The target is bacterial glutaredoxin 1.

Target sequence: MKFIRMILGRLILAMDFLTGPKPVVREKREQDAIDALTANMALYQFKACPFCVKVRRQLRKHALNIELRDAQNNATFKAELTREGGRHKVPCLRIEKGPNDVKWLYESDDIISFLKTELKLS

Starting binder sequence: SSSRQHEEDLEAAFEKALEVMQQIWDLADKIDSGNGGEGAEEELIRLIAKLPPAVADVLKKKFN

Predicted structure:
Amino acid sequence: MKFIRMILGRLILAMDFLTGPKPVVREKREQDAIDALTANMALYQFKACPFCVKVRRQLRKHALNIELRDAQNNATFKAELTREGGRHKVPCLRIEKGPNDVKWLYESDDIISFLKTELKLS
Amino acid sequence: SSSRQHEEDLEAAFEKALEVMQQIWDLADKIDSGNGGEGAEEELIRLIAKLPPAVADVLKKKFN
């Protein structure tokens, strides 16, 4: 089934590029406030994974400047996700609340719901 | 405008297709890990048939 995921991934990326949502535009002050609220977050993801694409489209739509971490090809991020997050599964949102207080939120729909609630998005 | 409506229609169409592609992706991963269960390949073919015919035909070649 690896061939099917490879072909599907290429199709997903092409269509995502062609149909990308237009980001909201905020006043600079409002955008700076959103950026401050997301500064402690990073999304561990694979580029061509359809669940990761779903989350990234929401980040683009809502103009969320969350750091993207390549957990497929970057050995450091892959190891962090597996060892500290507990499982090698993407997408995963890492939320650093303090030096020893890190939340690892899995599942694309849970990540989207969390962001909409925390940032009061529509 | 007609152009703006067309863009929104394409976004919605892709997002709907992405839901089907998610199901295909998950099932393919389950099959590769030995967790597909009975009839998993038939279900995969059924899901692939929901995609546009040109895409579906490329994916179906791997089952023939």

All structures and binding outcomes here are computed predictions rather than measurements.

## Mutant 1

In the binder's first helix, Phe14 rests against target Ile12, Met15, Asp16, Thr19 and Arg57, while Glu11 only grazes the target. Is E11D+F14S a gain, a loss or a wash?

Prediction: A loss, so the starting sequence remains the working design. Binder Asp11 has no steady contact, and Ser14 hardly reaches the target. Losing the ring's broad packing surface is the likely cause, though neither mutation is isolated.

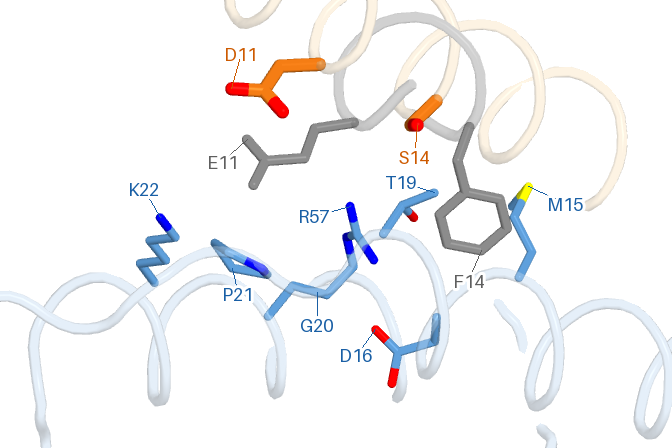
E11D+F14S near target Met15, Thr19 and Arg57, with old side chains gray, new ones orange and target residues blue. In every panel, a dashed line is a polar contact in that particular model; the description keeps to bonds found in a majority of the models.

## Mutant 2

Binder Asp26, in the first helix, lies against target Phe51. Is D26T likely to hurt the interaction?

Prediction: No, it should help, and D26T joins the working design. Threonine only brushes target Phe51, so added contact does not explain the gain. Removing a charge beside a nonpolar ring may lower the cost of shedding water.

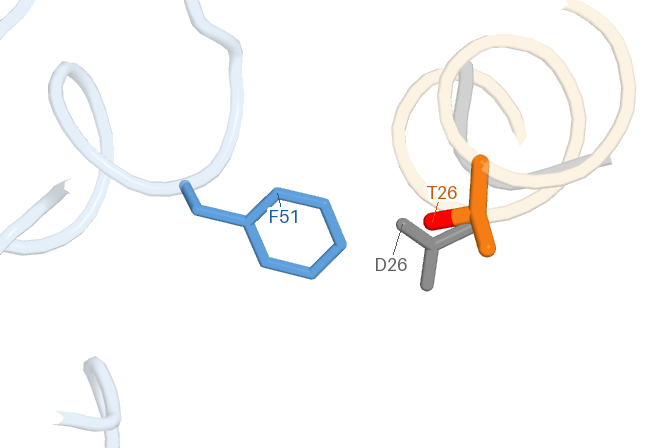
D26T beside target Phe51.

## Mutant 3

One turn along, binder Asp29 forms a salt bridge with target Arg5. Does D29N improve predicted binding?

Prediction: No, it is about the same, and Asp29 stays. Asparagine hydrogen-bonds to the same arginine, which may compensate for the lost charge pairing.

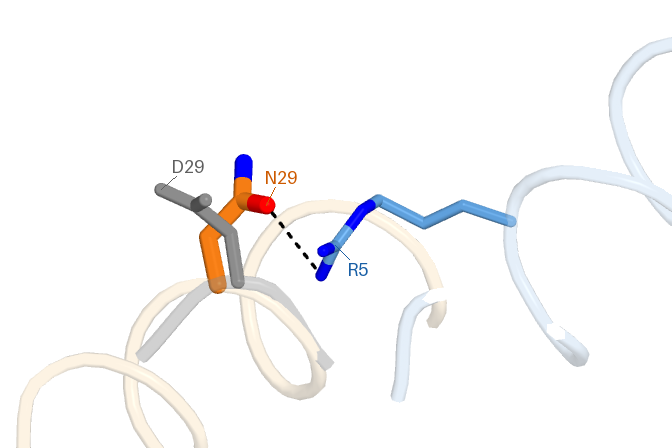
D29N beside target Arg5.

## Mutant 4

In the first helix, binder Gln22 touches target Pro50 and Phe51. Binder Asp32 hydrogen-bonds to the backbone of target Met1 and Lys2 and pairs with Arg5. Does Q22M+D32E match, exceed or fall short of the working design?

Prediction: It exceeds it, and both mutations are kept. Binder Met22 also reaches target Lys54, which gains a salt bridge with binder Glu19. Binder Glu32 keeps its bridge and now hydrogen-bonds to the backbone of target Ile4 and Arg5. Either mutation could be responsible.

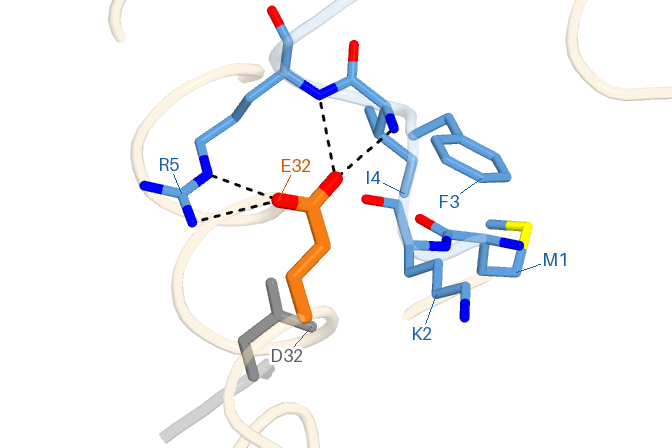
D32E near target Met1, Lys2, Ile4 and Arg5.

## Mutant 5

Binder Ala28, in the first helix, sits against target Ile4 and Arg5. Does A28I undermine the working design?

Prediction: No, it keeps pace, but is not adopted. Isoleucine touches target Met1 and Arg5, while neighboring binder residues lose some packing. The extra bulk seems merely to trade contacts.

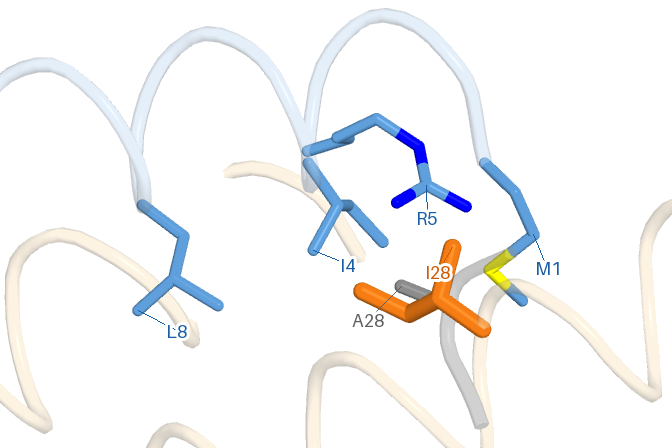
A28I among target Met1, Ile4, Arg5 and Leu8.

## Mutant 6

Binder Met22 lies against target Pro50, Phe51 and Lys54. Is the reversion M22Q a gain, a loss or a wash?

Prediction: A wash, and Met22 stays. Glutamine hydrogen-bonds to the backbone of target Pro50, while binder Glu19 loses its salt bridge. This suggests that D32E supplies most of the gain in mutant 4.

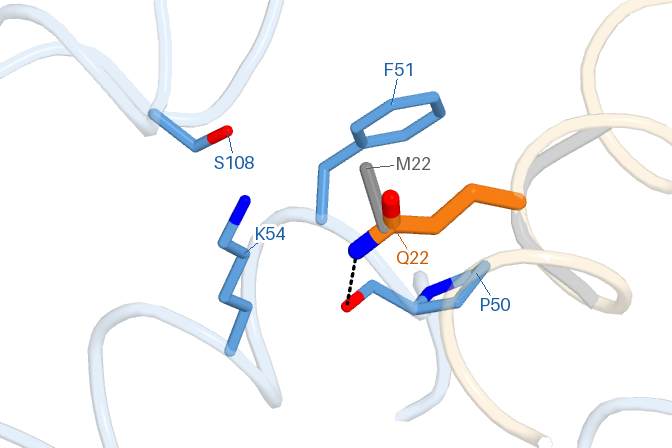
M22Q near target Pro50, Phe51 and Lys54.

## Mutant 7

Binder Glu32 pairs with target Arg5 and hydrogen-bonds to the nearby backbone. Would the charge reversal E32R be expected to hurt binding?

Prediction: No, it probably stays the same, and Glu32 is kept. Arginine gives up those bonds and puts a like charge near target Arg5. New packing of binder Leu44 and Phe63 against target Met1 may compensate.

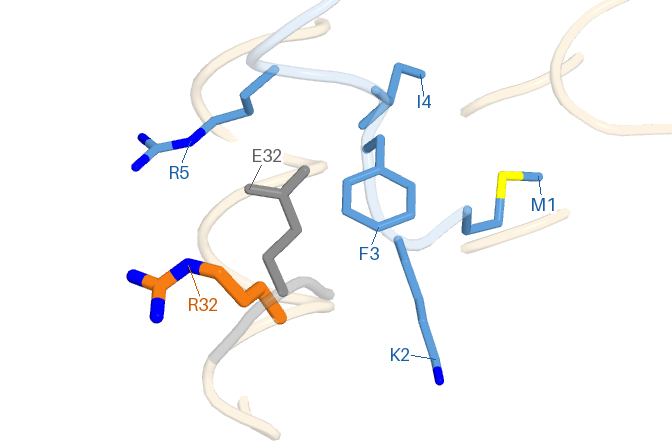
E32R near target Met1, Lys2, Ile4 and Arg5.

## Mutant 8

Binder Leu18, in the first helix, contacts target Pro50 and Lys54. Binder Leu44, in the second, skims target Met1 and Ile4. Is modelled binding better with L18K+L44H?

Prediction: No, it is far worse, and both are discarded. The complex cannot be modelled reliably, leaving the new contacts unknown. A lysine replacing nonpolar packing beside target Lys54 could be costly, but the histidine might also disturb the binder's fold.

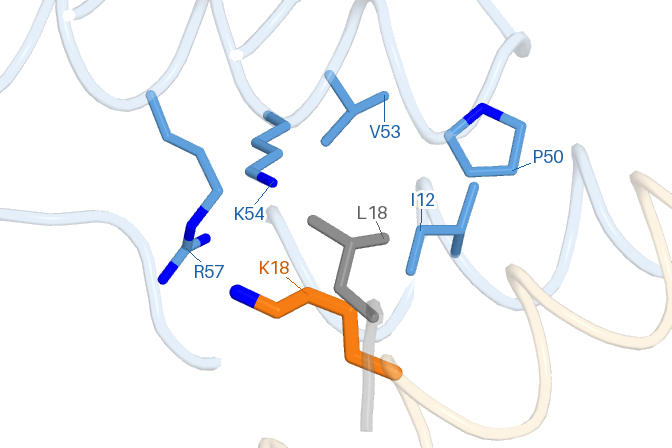
L18K near target Ile12, Pro50, Lys54 and Arg57.

## Mutant 9

Binder Glu32 engages target Lys2, Ile4 and Arg5, and binder Leu59, in the third helix, touches target Leu8 and Leu11. Does E32W+L59W retain, exceed or fall short of the working design's predicted binding?

Prediction: It retains it, without being adopted. Binder Trp32 rests on target Lys2, and binder Trp59 has no steady contact. Elsewhere, binder Glu11 replaces Glu15 in pairing with target Arg57, so a small shift may absorb the changes.

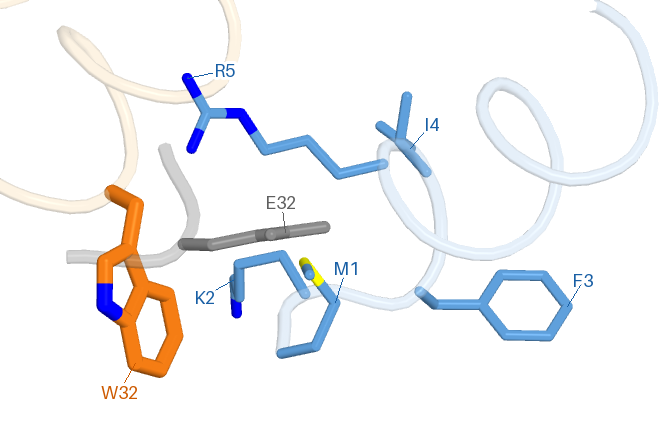
E32W near target Lys2, Ile4 and Arg5.

## Mutant 10

Binder Met22 meets both the rings of target Pro50 and Phe51 and the charged Lys54. Does M22E undermine the working design?

Prediction: No, it holds level, and Met22 stays. Glutamate keeps that packing and forms a salt bridge with target Lys54, but binder Glu19 loses its own. One bridge apparently substitutes for the other.

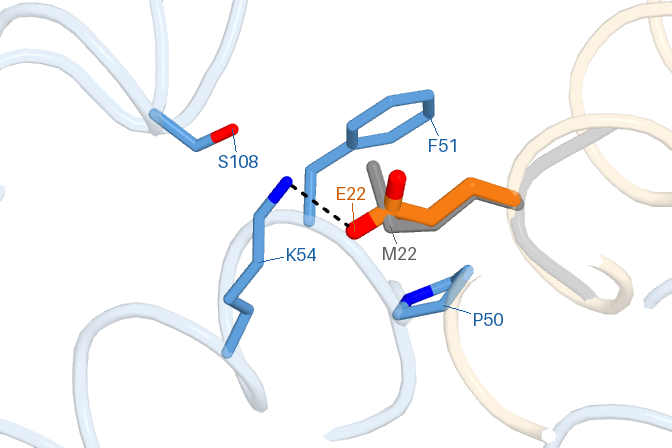
M22E near target Pro50, Phe51 and Lys54.

## Mutant 11

Binder Asp29 lies along target Arg5 and pairs with its charge. Is D29W a gain, a loss or a wash?

Prediction: A wash, so Asp29 remains. Tryptophan still packs against the arginine. As with D29N, the salt bridge appears dispensable when another contact takes its place.

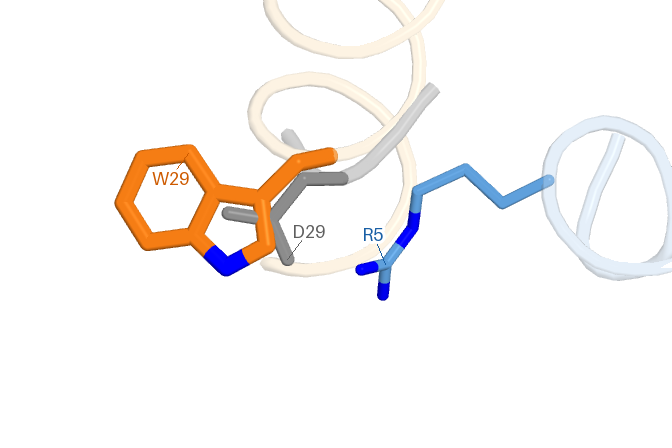
D29W beside target Arg5.

## Mutant 12

Early in the first helix, binder Glu7 forms a salt bridge with target Lys22. Is E7G likely to harm the interaction?

Prediction: No, little should change, and Glu7 stays. Glycine makes no lasting contact. The lost bridge is probably worth little because water competes for charges at the edge of an interface.

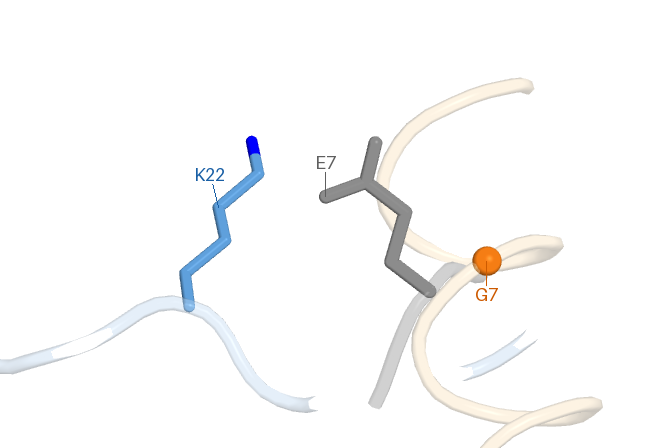
E7G beside target Lys22.

## Mutant 13

Binder Leu10, in the first helix, grazes target Thr19, and binder Glu41, in the second, grazes target Met1. Does L10F+E41A improve computed binding?

Prediction: No, it is about the same, and neither is kept. The phenylalanine still hardly reaches target Thr19, and the alanine has no stable contact. Both positions seem too peripheral to matter much.

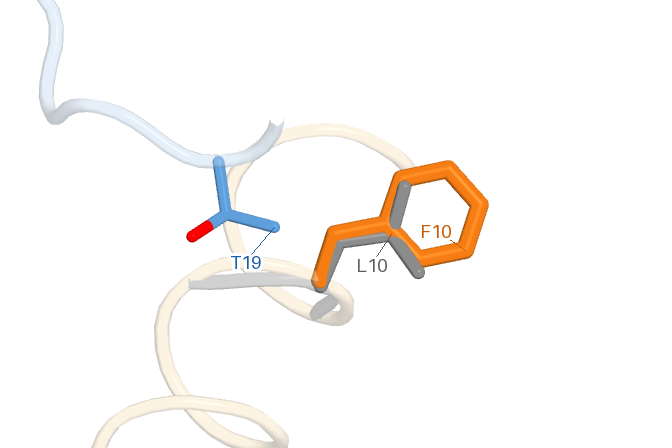
L10F beside target Thr19.

## Mutant 14

Binder Glu32 makes polar bonds to target Ile4 and Arg5. Does E32L match, exceed or fall short of the working design?

Prediction: It matches it, and Glu32 remains. Leucine rests against target Met1 and Lys2 without those bonds. The earlier benefit of D32E may therefore come from removing aspartate, a short residue that forms helices poorly.

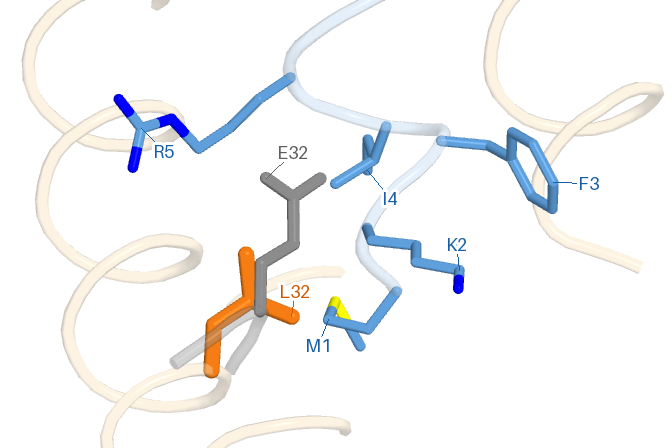
E32L near target Met1, Lys2 and Arg5.

## Mutant 15

Binder Phe14 contacts target Met15, Asp16, Thr19 and Arg57, while binder Met22 contacts target Pro50, Phe51 and Lys54. Does F14Y+M22Q undermine the working design?

Prediction: Yes, it does, and the pair is dropped. M22Q alone is neutral, which points to F14Y. Tyrosine keeps the ring's contacts and adds a hydrogen bond to the backbone of target Ile12, but burying its hydroxyl may cost more than that bond returns.

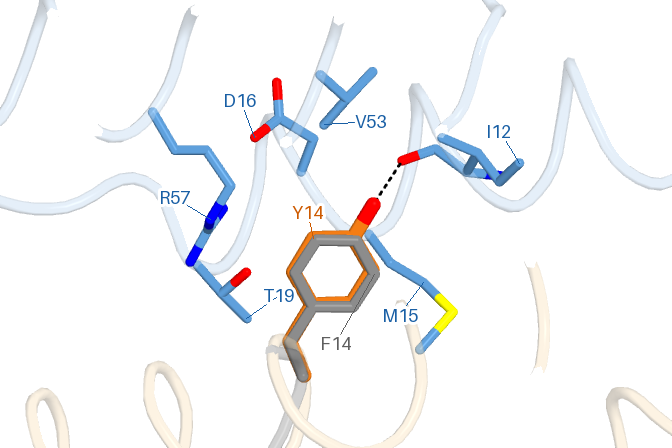
F14Y among target Ile12, Met15, Asp16, Thr19 and Arg57.

## Mutant 16

In the first helix, binder Trp25 spans target Arg5, Leu8 and the stretch from Ala48 to Phe51. Binder Glu32 engages target Lys2, Ile4 and Arg5. Is W25Y+E32W a gain, a loss or a wash?

Prediction: A large loss, and neither is kept. The tyrosine loses target Arg5 and Ala48, and the new tryptophan touches only target Met1. Since E32W is tolerated in mutant 9, W25Y is the likelier cause, though untested alone. Its smaller ring may bridge the two target segments poorly.

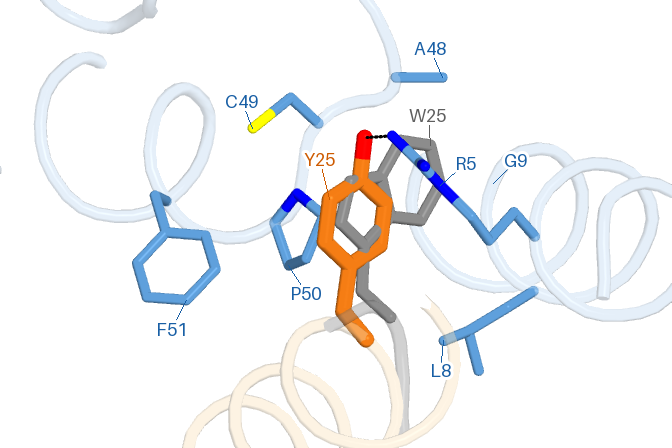
W25Y among target Arg5, Leu8, Ala48, Cys49, Pro50 and Phe51.

## Mutant 17

Binder Phe14 sits against target Met15, Asp16, Thr19 and Arg57, and binder Ala28 against target Ile4 and Arg5. Would F14Y+A28M be expected to hurt the interaction?

Prediction: Yes, it likely does, and both are set aside. Tyrosine again bonds to the backbone of target Ile12. Methionine adds target Met1 while its neighbors lose packing. The parallel with mutant 15 implicates the hydroxyl, although A28M may contribute.

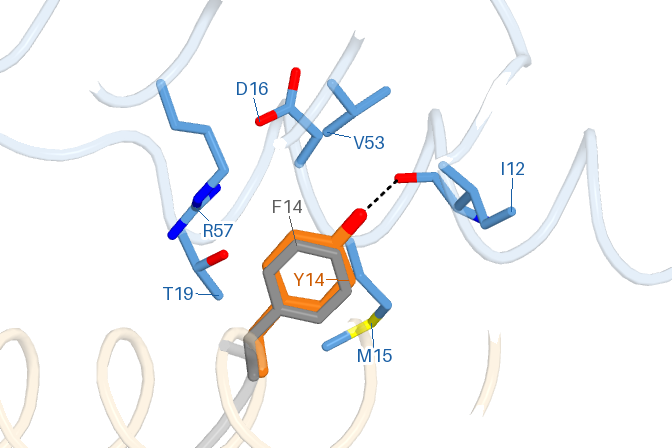
F14Y near target Ile12, Met15, Thr19 and Arg57.

## Mutant 18

Binder Trp25 reaches from target Arg5 and Leu8 across to Pro50 and its neighbors, while binder Ala28 touches target Ile4 and Arg5. Is predicted binding better with W25K+A28T?

Prediction: No, it is worse, and the working design stands. Lysine keeps target Cys49, Pro50 and Phe51 but loses Arg5, Leu8 and Ala48, and threonine touches only target Met1. A slender, charged chain probably cannot replace the broad indole ring, though the two mutations are not separated.

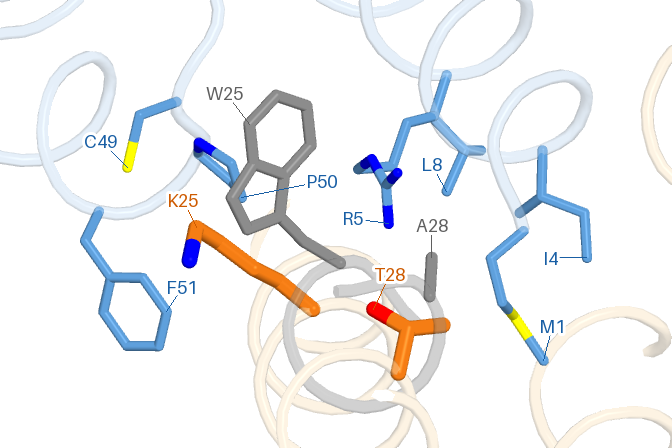
W25K+A28T near target Met1, Arg5, Leu8, Pro50 and Phe51.

## Mutant 19

Binder Glu32 touches target Lys2 and bonds with Ile4 and Arg5. Does E32Y retain, exceed or fall short of the working design's modelled binding?

Prediction: It retains it, and Glu32 stays. Tyrosine contacts only target Lys2, again suggesting that glutamate's particular bonds are optional.

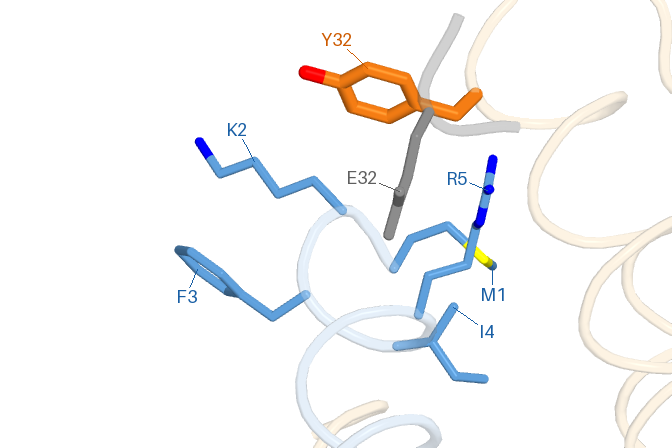
E32Y near target Lys2, Ile4 and Arg5.

## The resulting design

The best design overall carries Q22M+D26T+D32E. It is predicted to be far better than the start, and its interface is modelled with confidence.

Final binder sequence: SSSRQHEEDLEAAFEKALEVMMQIWTLADKIESGNGGEGAEEELIRLIAKLPPAVADVLKKKFN

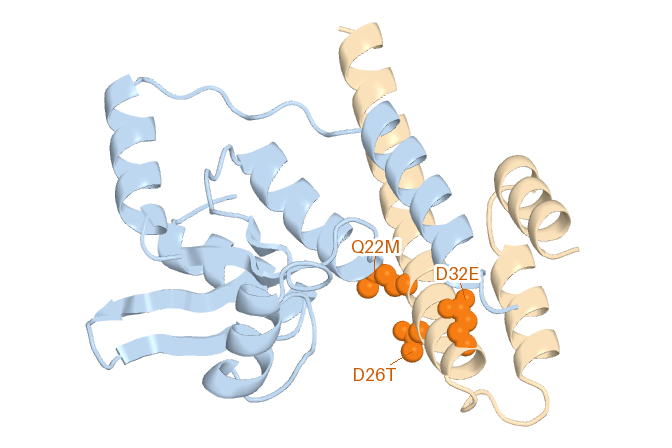
The whole final complex, with the target pale blue, the binder pale orange and side chains that differ from the start as orange spheres.

## What this target wants

The predictions favor a nonpolar face on the binder's first helix, built around Phe14, Leu18 and Trp25. Position 14 appears to want an aromatic ring without a hydroxyl, position 18 a hydrophobic chain against target Pro50 and Lys54, and position 25 a ring broad enough to span target Arg5 and Ala48. The evidence for each comes from paired mutations and is least direct for Leu18.

They also favor threonine over aspartate at binder position 26, beside target Phe51, and a longer residue than aspartate at 32, where glutamate, arginine, leucine and tyrosine fare alike. Binder positions 22 and 29 accept varied chemistry, and individual salt bridges seem to count for little.

The changes to avoid, by these predictions, are shrinking the aromatic anchors and adding a charge or hydroxyl at binder positions 14, 18 or 25, even when a new hydrogen bond comes with it.